# Substitutions in a minibinder against an archaeal RNA methyltransferase

The binder covers a surface of helices, loops and a small stretch of strand on the probable ribosomal RNA small subunit methyltransferase A of Natronomonas pharaonis, where nonpolar side chains lie among acidic and basic ones. All structures and outcomes described here are model predictions, not experimental results.

Target sequence: MRDPDALLVRAGVRGDPERDQHFLIDDRVLDRLPGYLPDSADTDHVLEIGGGTGALTDRLLDVADRVTVIERDPGLATFLTDEFADEIEAGSLTVIEGDALEVPLPDFTASVSNLPYGVSSEIAFRLLPEKRPLVLMFQQEFAERMAAEPGTDEYGRLSVTAGHYADVEVVEPVPKEAFSPPPAVESAVVRTTPREPPYEVPDDELFMRLVRAVFTQRRKTMRNAVRNTTHISGIEDAEAVVEAAGEDLMSKRAGNVPPEAFARLAAIAAEVDG

Starting binder, with 68 residues and three helices: MTREELERKIRATLQRIRAQIEEFRALDGDGDPQLDKFERALNELERSPVSYDTLEQARYALILLKWF

This is the structural model for those sequences.
Amino acid sequence: MRDPDALLVRAGVRGDPERDQHFLIDDRVLDRLPGYLPDSADTDHVLEIGGGTGALTDRLLDVADRVTVIERDPGLATFLTDEFADEIEAGSLTVIEGDALEVPLPDFTASVSNLPYGVSSEIAFRLLPEKRPLVLMFQQEFAERMAAEPGTDEYGRLSVTAGHYADVEVVEPVPKEAFSPPPAVESAVVRTTPREPPYEVPDDELFMRLVRAVFTQRRKTMRNAVRNTTHISGIEDAEAVVEAAGEDLMSKRAGNVPPEAFARLAAIAAEVDG
Amino acid sequence: MTREELERKIRATLQRIRAQIEEFRALDGDGDPQLDKFERALNELERSPVSYDTLEQARYALILLKWF
Repeated sequence: MRDPDALLVRAGVRGDPERDQHFLIDDRVLDRLPGYLPDSADTDHVLEIGGGTGALTDRLLDVADRVTVIERDPGLATFLTDEFADEIEAGSLTVIEGDALEVPLPDFTASVSNLPYGVSSEIAFRLLPEKRPLVLMFQQEFAERMAAEPGTDEYGRLSVTAGHYADVEVVEPVPKEAFSPPPAVESAVVRTTPREPPYEVPDDELFMRLVRAVFTQRRKTMRNAVRNTTHISGIEDAEAVVEAAGEDLMSKRAGNVPPEAFARLAAIAAEVDG
Repeated sequence: MTREELERKIRATLQRIRAQIEEFRALDGDGDPQLDKFERALNELERSPVSYDTLEQARYALILLKWF
């Protein structure tokens, strides 16, 4: 197993916080990350976004038949290609130099990544619709919001949106000192396990707009939030939606509305508008 | 990066955070504890040293606020 500190020395890098470069150097965290994949996960082809100096890449190569790394930094992509030349020649590693938000995603069966936090939400929501198990590093508060349950202070738009694609768990908090250089905030590892939502949504875009809209008015009842945010949701006849949704749902506040109730509201809205 | 460039980037990021908070308050009014938390973070960052640490905290706060 390659030593993270030795990789930094060989690569000749120190990490650039302006470029969101914080290299994971804690051996124990690195060793645990692949093990957070669900036992049922298919590890035929693991995708890593942001390979850095390859510390995590090296661990993934022990558990996966193939690993693809997408690395934006040309110097790091070159380093990875040189450092892992044997694995590339063997066909077990592919290094793609590029922006994970733009390059075509390979056909992967799971992903394990230490994400650059500046674009972490965009990358996560590019991956979640692929319906594969994910193990991703996030800033701690983002991770907590992703995994939050109704009725908690952290529950919100992010919780409903991420939960639409997967069961979401925070599996490990990670201190700043696990990285070089340490980031400005604490981190956490999130596991997402894909499953079909236990509800139907006829229009994903309407569902997401409705969720975003009503969470801008957390302190209002759903009745008032729906009425007040049609410029965000795009609902044309809010009164018809409120009437059809019923008193039990409309008297709640968004923080206490479970995802299946948002789905029912979106279905009502789709029928009303037509 | 020069100190002046760093300060300009921090100020621009904090201005974006403030604008987003004001937009949400216009929709929901006063007293949202989550917005109060972001506003306290913003005020603290406005008093913080010009540093990469401050810029990162501001950028991370903006990411969280986008998902308010």

Each step alters the parent sequence, meaning the best design so far, and is judged against it.

## Step 1: G31->W and W67->A

Binder G31, in a loop, grazes target R219. Binder W67, in helix 3, hydrogen-bonds to target S121 and nestles among S121, F125, F142, R157, L158 and T161. The predicted interaction with this variant suffers greatly.

W31 and A67 make only backbone hydrogen bonds, to target R219 and R157 respectively. Emptying the tryptophan's pocket is the likeliest cause, although the loop substitution may contribute.

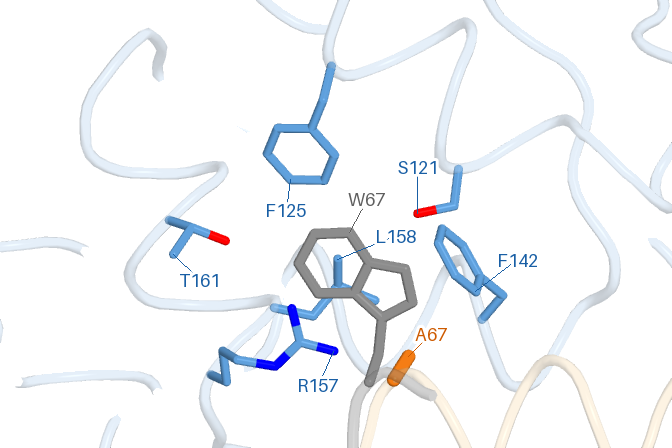
W67->A with target S121, F125, F142 and L158; the old side chain is gray, the new one orange and target residues blue. Dashes in these pictures mark polar contacts in a single prediction; the discussion ignores those that don't recur across predictions.

## Step 2: R59->K

Binder R59, in helix 3, hydrogen-bonds to the backbone of target E18. The computed effect on binding is about neutral, and the parent sequence stands. The shorter lysine hardly reaches E18, suggesting that this bond contributes little.

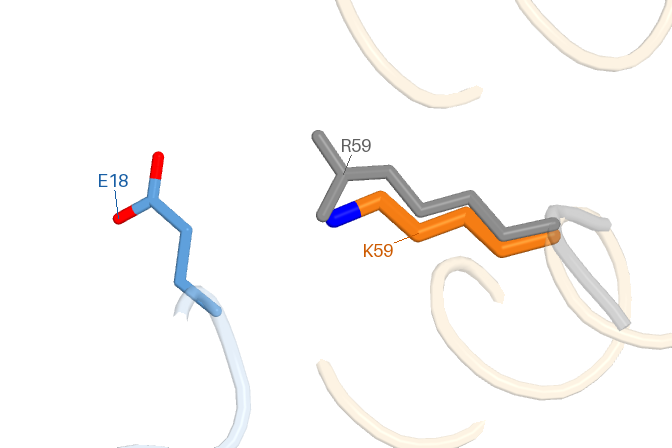
R59->K beside target E18.

## Step 3: Y52->R and W67->I

In binder helix 3, Y52 rests against target E18, while W67 fills the pocket around target F125 and F142. The predicted consequence for complex formation is a large loss.

R52 finds no lasting partner, and I67 retains only target F142. Binder I63 and K66 also lose contacts. Isoleucine, though hydrophobic, is probably too small to replace the indole ring, but its effect is not separated from that of R52.

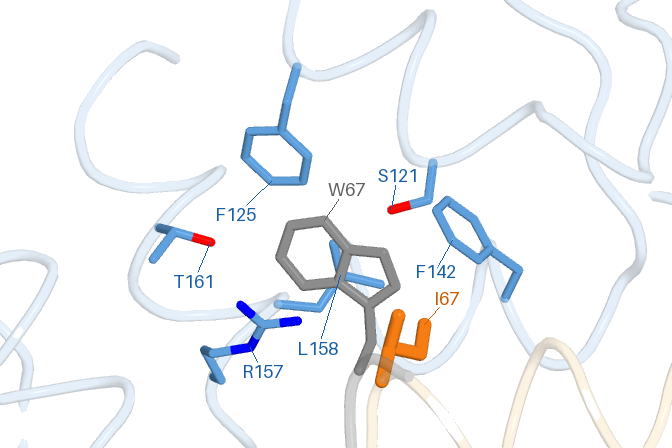
W67->I with target S121, F125, F142 and L158.

## Step 4: F38->Q and L64->Q

Binder F38, in helix 2, lies against target R145, and binder L64, in helix 3, against target Q139, E141 and F142. The modelled interaction suffers.

Q38 hydrogen-bonds to target E141, and Q64 to target Q139 and R145. These bonds may not repay the cost of stripping water from the amides and giving up nonpolar packing.

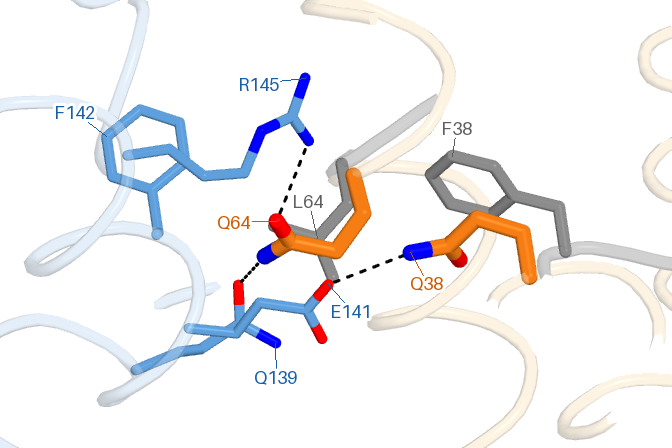
F38->Q and L64->Q with target Q139, E141, F142 and R145.

## Step 5: Y52->L and L64->G

Binder Y52 contacts target E18, and binder L64 covers target Q139, E141 and F142. The expected effect of the pair on binding is negative.

L52 only brushes E18, and G64 offers just a backbone hydrogen bond to target R145. Glycine removes packing and may loosen the helix. As in step 4, losing L64 is a plausible but unisolated cause.

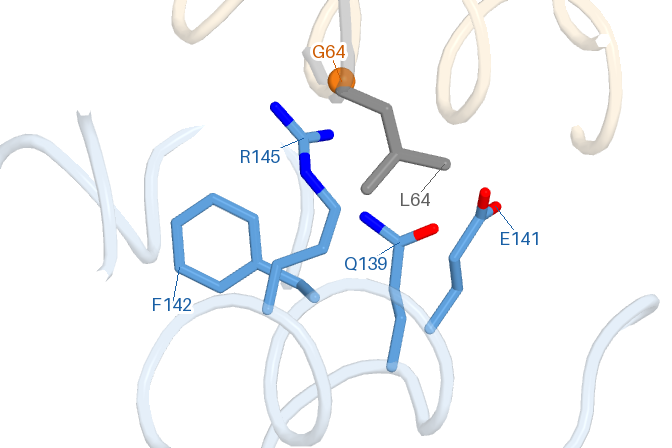
L64->G with target Q139, E141, F142 and R145.

## Step 6: E56->M

Binder E56, in helix 3, hydrogen-bonds to target H22 and the backbone of A184, but lies near the like charge of target D20. For complex formation, the prediction is a loss.

Methionine leans on target P17 and forms neither bond. The bonds apparently matter more than relief from the repulsion.

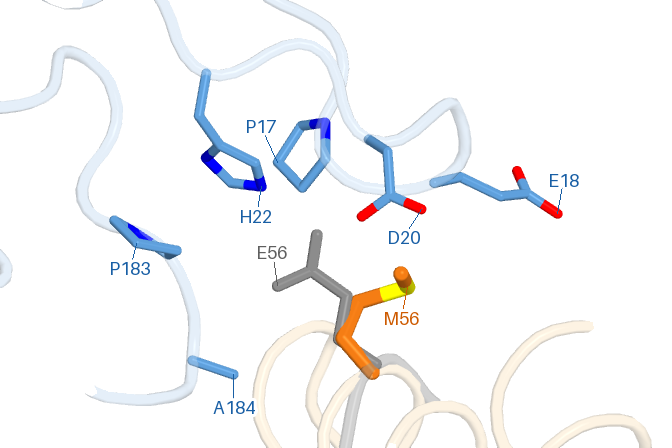
E56->M with target P17, D20, H22 and A184.

## Step 7: Y60->L

Binder Y60, in helix 3, hydrogen-bonds to target D20 and contacts target Y117, Q139 and V185. The predicted interaction benefits, and this variant becomes the parent sequence.

Leucine keeps only the Q139 and V185 contacts. Elsewhere, binder D32 gains a salt bridge to target R218, and binder Y52 reaches target P17. A compact aliphatic side chain may let the helix seat more comfortably, though the local contacts alone do not explain the gain.

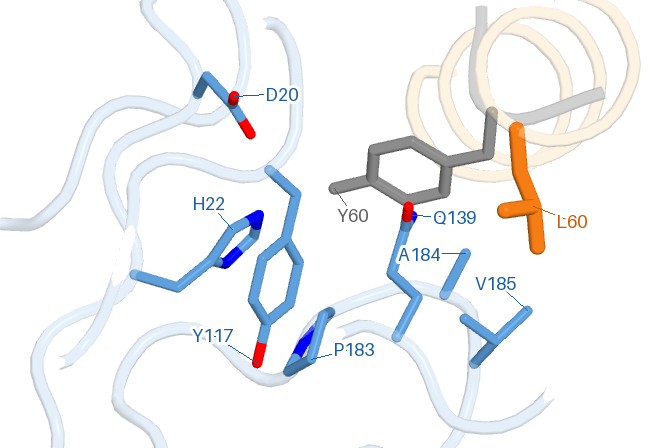
Y60->L with target D20, Y117, Q139 and V185.

## Step 8: D53->E and L60->V

In binder helix 3, D53 touches target A184, and L60 touches target Q139 and V185. The computed effect on binding is strongly negative.

Both new residues keep those partners, although binder D32 loses its bridge to target R218. Valine's shorter reach and poorer helix propensity could be responsible, but so could the longer glutamate.

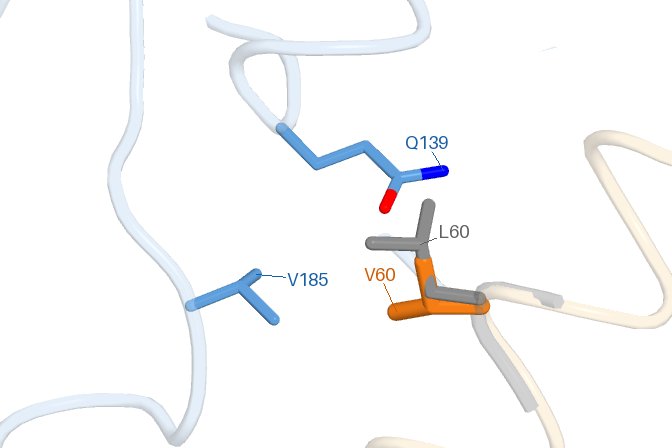
L60->V with target Q139 and V185.

## Step 9: L27->P and L60->Q

Binder L27, in helix 1, rests on target T216 and I232, and its backbone hydrogen-bonds to target Q217. Binder L60 meets target Q139 and V185. The modelled consequence for complex formation is a large loss.

P27 has no persistent target contact, while Q60 keeps leucine's partners. Proline may distort the end of helix 1, and an amide may suit nonpolar V185 poorly; either could account for the result.

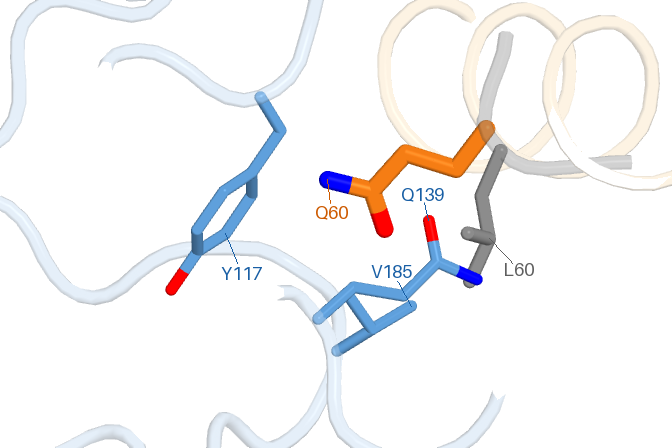
L60->Q with target Y117, Q139 and V185.

## Step 10: Q57->I

Binder Q57, in helix 3, only skims target A184 and V185. The predicted interaction is essentially unaffected, and the substitution is not kept. Isoleucine does settle against A184, so extra nonpolar contact here seems to be worth little.

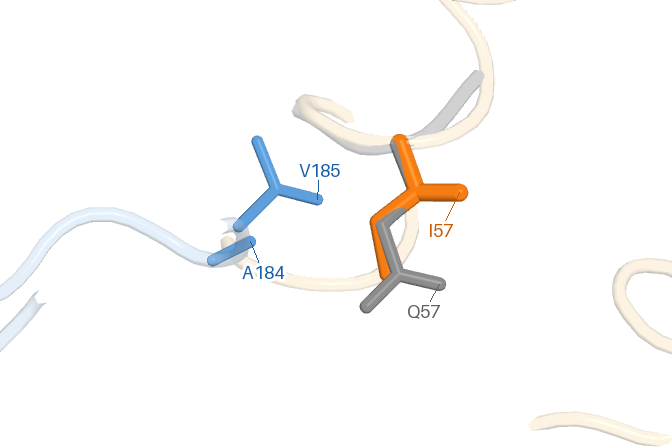
Q57->I with target A184 and V185.

## Step 11: D28->Q

Binder D28, near the end of helix 1, forms a salt bridge with target K220. The expected effect on binding is about neutral, leaving the parent sequence unchanged.

Glutamine lies along target Q217 and hydrogen-bonds to the backbone of R218, while binder D32 loses its bridge to that arginine. The gains and losses plausibly cancel.

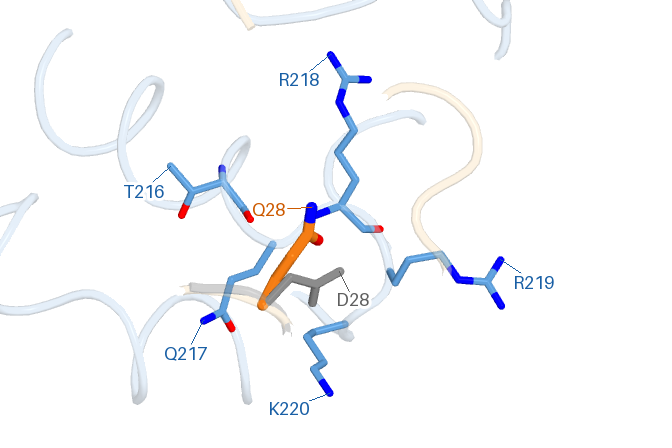
D28->Q with target Q217, R218 and K220.

## Step 12: L27->A and D28->Q

Binder L27 contacts target T216, Q217 and I232, and binder D28 pairs with target K220. The predicted consequence for complex formation is a gain, and both substitutions enter the parent sequence.

A27 gives up leucine's packing but keeps the backbone bond to target Q217. Q28 now lies against target Q217 and R219 and hydrogen-bonds to the backbones of R218 and R219. Since D28->Q alone is neutral, alanine makes the difference in this pairing, perhaps by letting glutamine approach the loop while preserving the helix as proline would not. Alanine alone is untested.

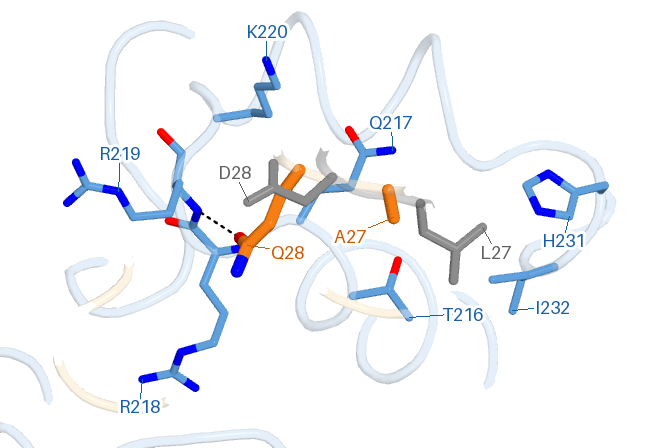
L27->A and D28->Q with target T216, Q217, R218, R219 and I232.

## Step 13: D32->I and L60->M

Binder D32, in the loop after helix 1, rests against target R219, and binder L60 against target Q139 and V185. The modelled interaction suffers severely.

I32 scarcely meets R219, and binder Q28 shifts from that residue toward target T216. M60 keeps leucine's partners and adds target Y117. Removing an acid beside the basic target loop may unsettle this region, though the longer methionine could also fit poorly.

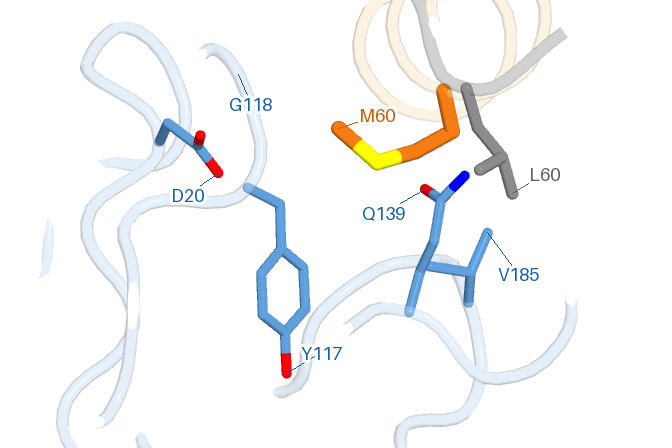
L60->M with target Y117, Q139 and V185.

## Step 14: L60->F

Binder L60, in contact with target Q139 and V185, is here replaced on its own. The computed effect on binding is negative.

Phenylalanine additionally reaches target E141 and F142, but binder W67 loses its backbone hydrogen bond with target L158. As with tyrosine, an aromatic ring may be too bulky for helix 3 to sit at its best.

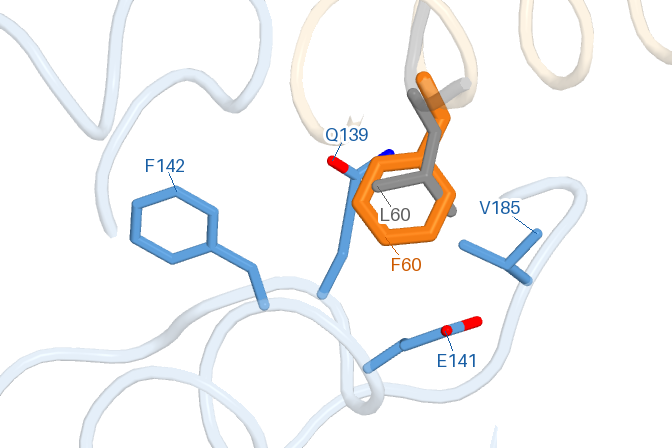
L60->F with target Q139, E141, F142 and V185.

## Step 15: D30->P and N43->D

Binder D30, in the loop, makes glancing contact with target R219, and binder N43, in helix 2, has no stable target partner. The prediction for complex formation is no real difference, and neither substitution is retained. Neither new residue engages the target, which probably explains the tolerance.

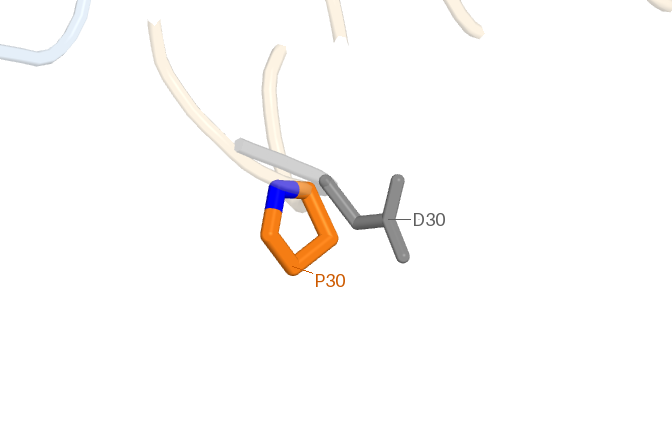
D30->P, with no target residue near enough to be drawn.

## The resulting design and what the target favors

The best design is that of step 12, carrying L27->A, D28->Q and Y60->L. It is predicted to bind far better than the starting binder, and its interface is modelled with confidence.

Final sequence: MTREELERKIRATLQRIRAQIEEFRAAQGDGDPQLDKFERALNELERSPVSYDTLEQARLALILLKWF

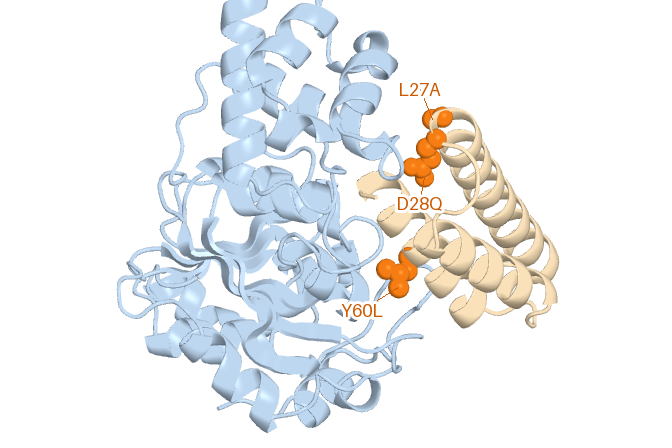
The final complex, with the target pale blue, the binder pale orange and the side chains that differ from the start as orange spheres.

The predictions favor an interface carried by binder helix 3. Position 67 appears to need a large aromatic side chain, here tryptophan, for the target pocket around F125, F142 and L158. Leucine is preferred at position 60, against target Q139 and V185, and a hydrogen-bonding glutamate at 56, facing target H22 and A184. Nonpolar side chains at binder positions 64 and 38 seem to suit target F142 and R145, although this evidence, like that for position 67, comes from paired substitutions.

Along target residues 216 to 220, the predictions favor a small alanine at binder position 27 together with a glutamine at 28 that bonds to the target backbone, and possibly an acid at 32. They argue against shrinking the pocket tryptophan, placing an aromatic ring at 60, or trading the polar bonds at 56 for packing. Less certainly, they disfavor proline at 27, glycine or glutamine at 64, and valine, glutamine or methionine at 60. On this surface, side chains of fitting size and chemistry are predicted to matter more than added contacts.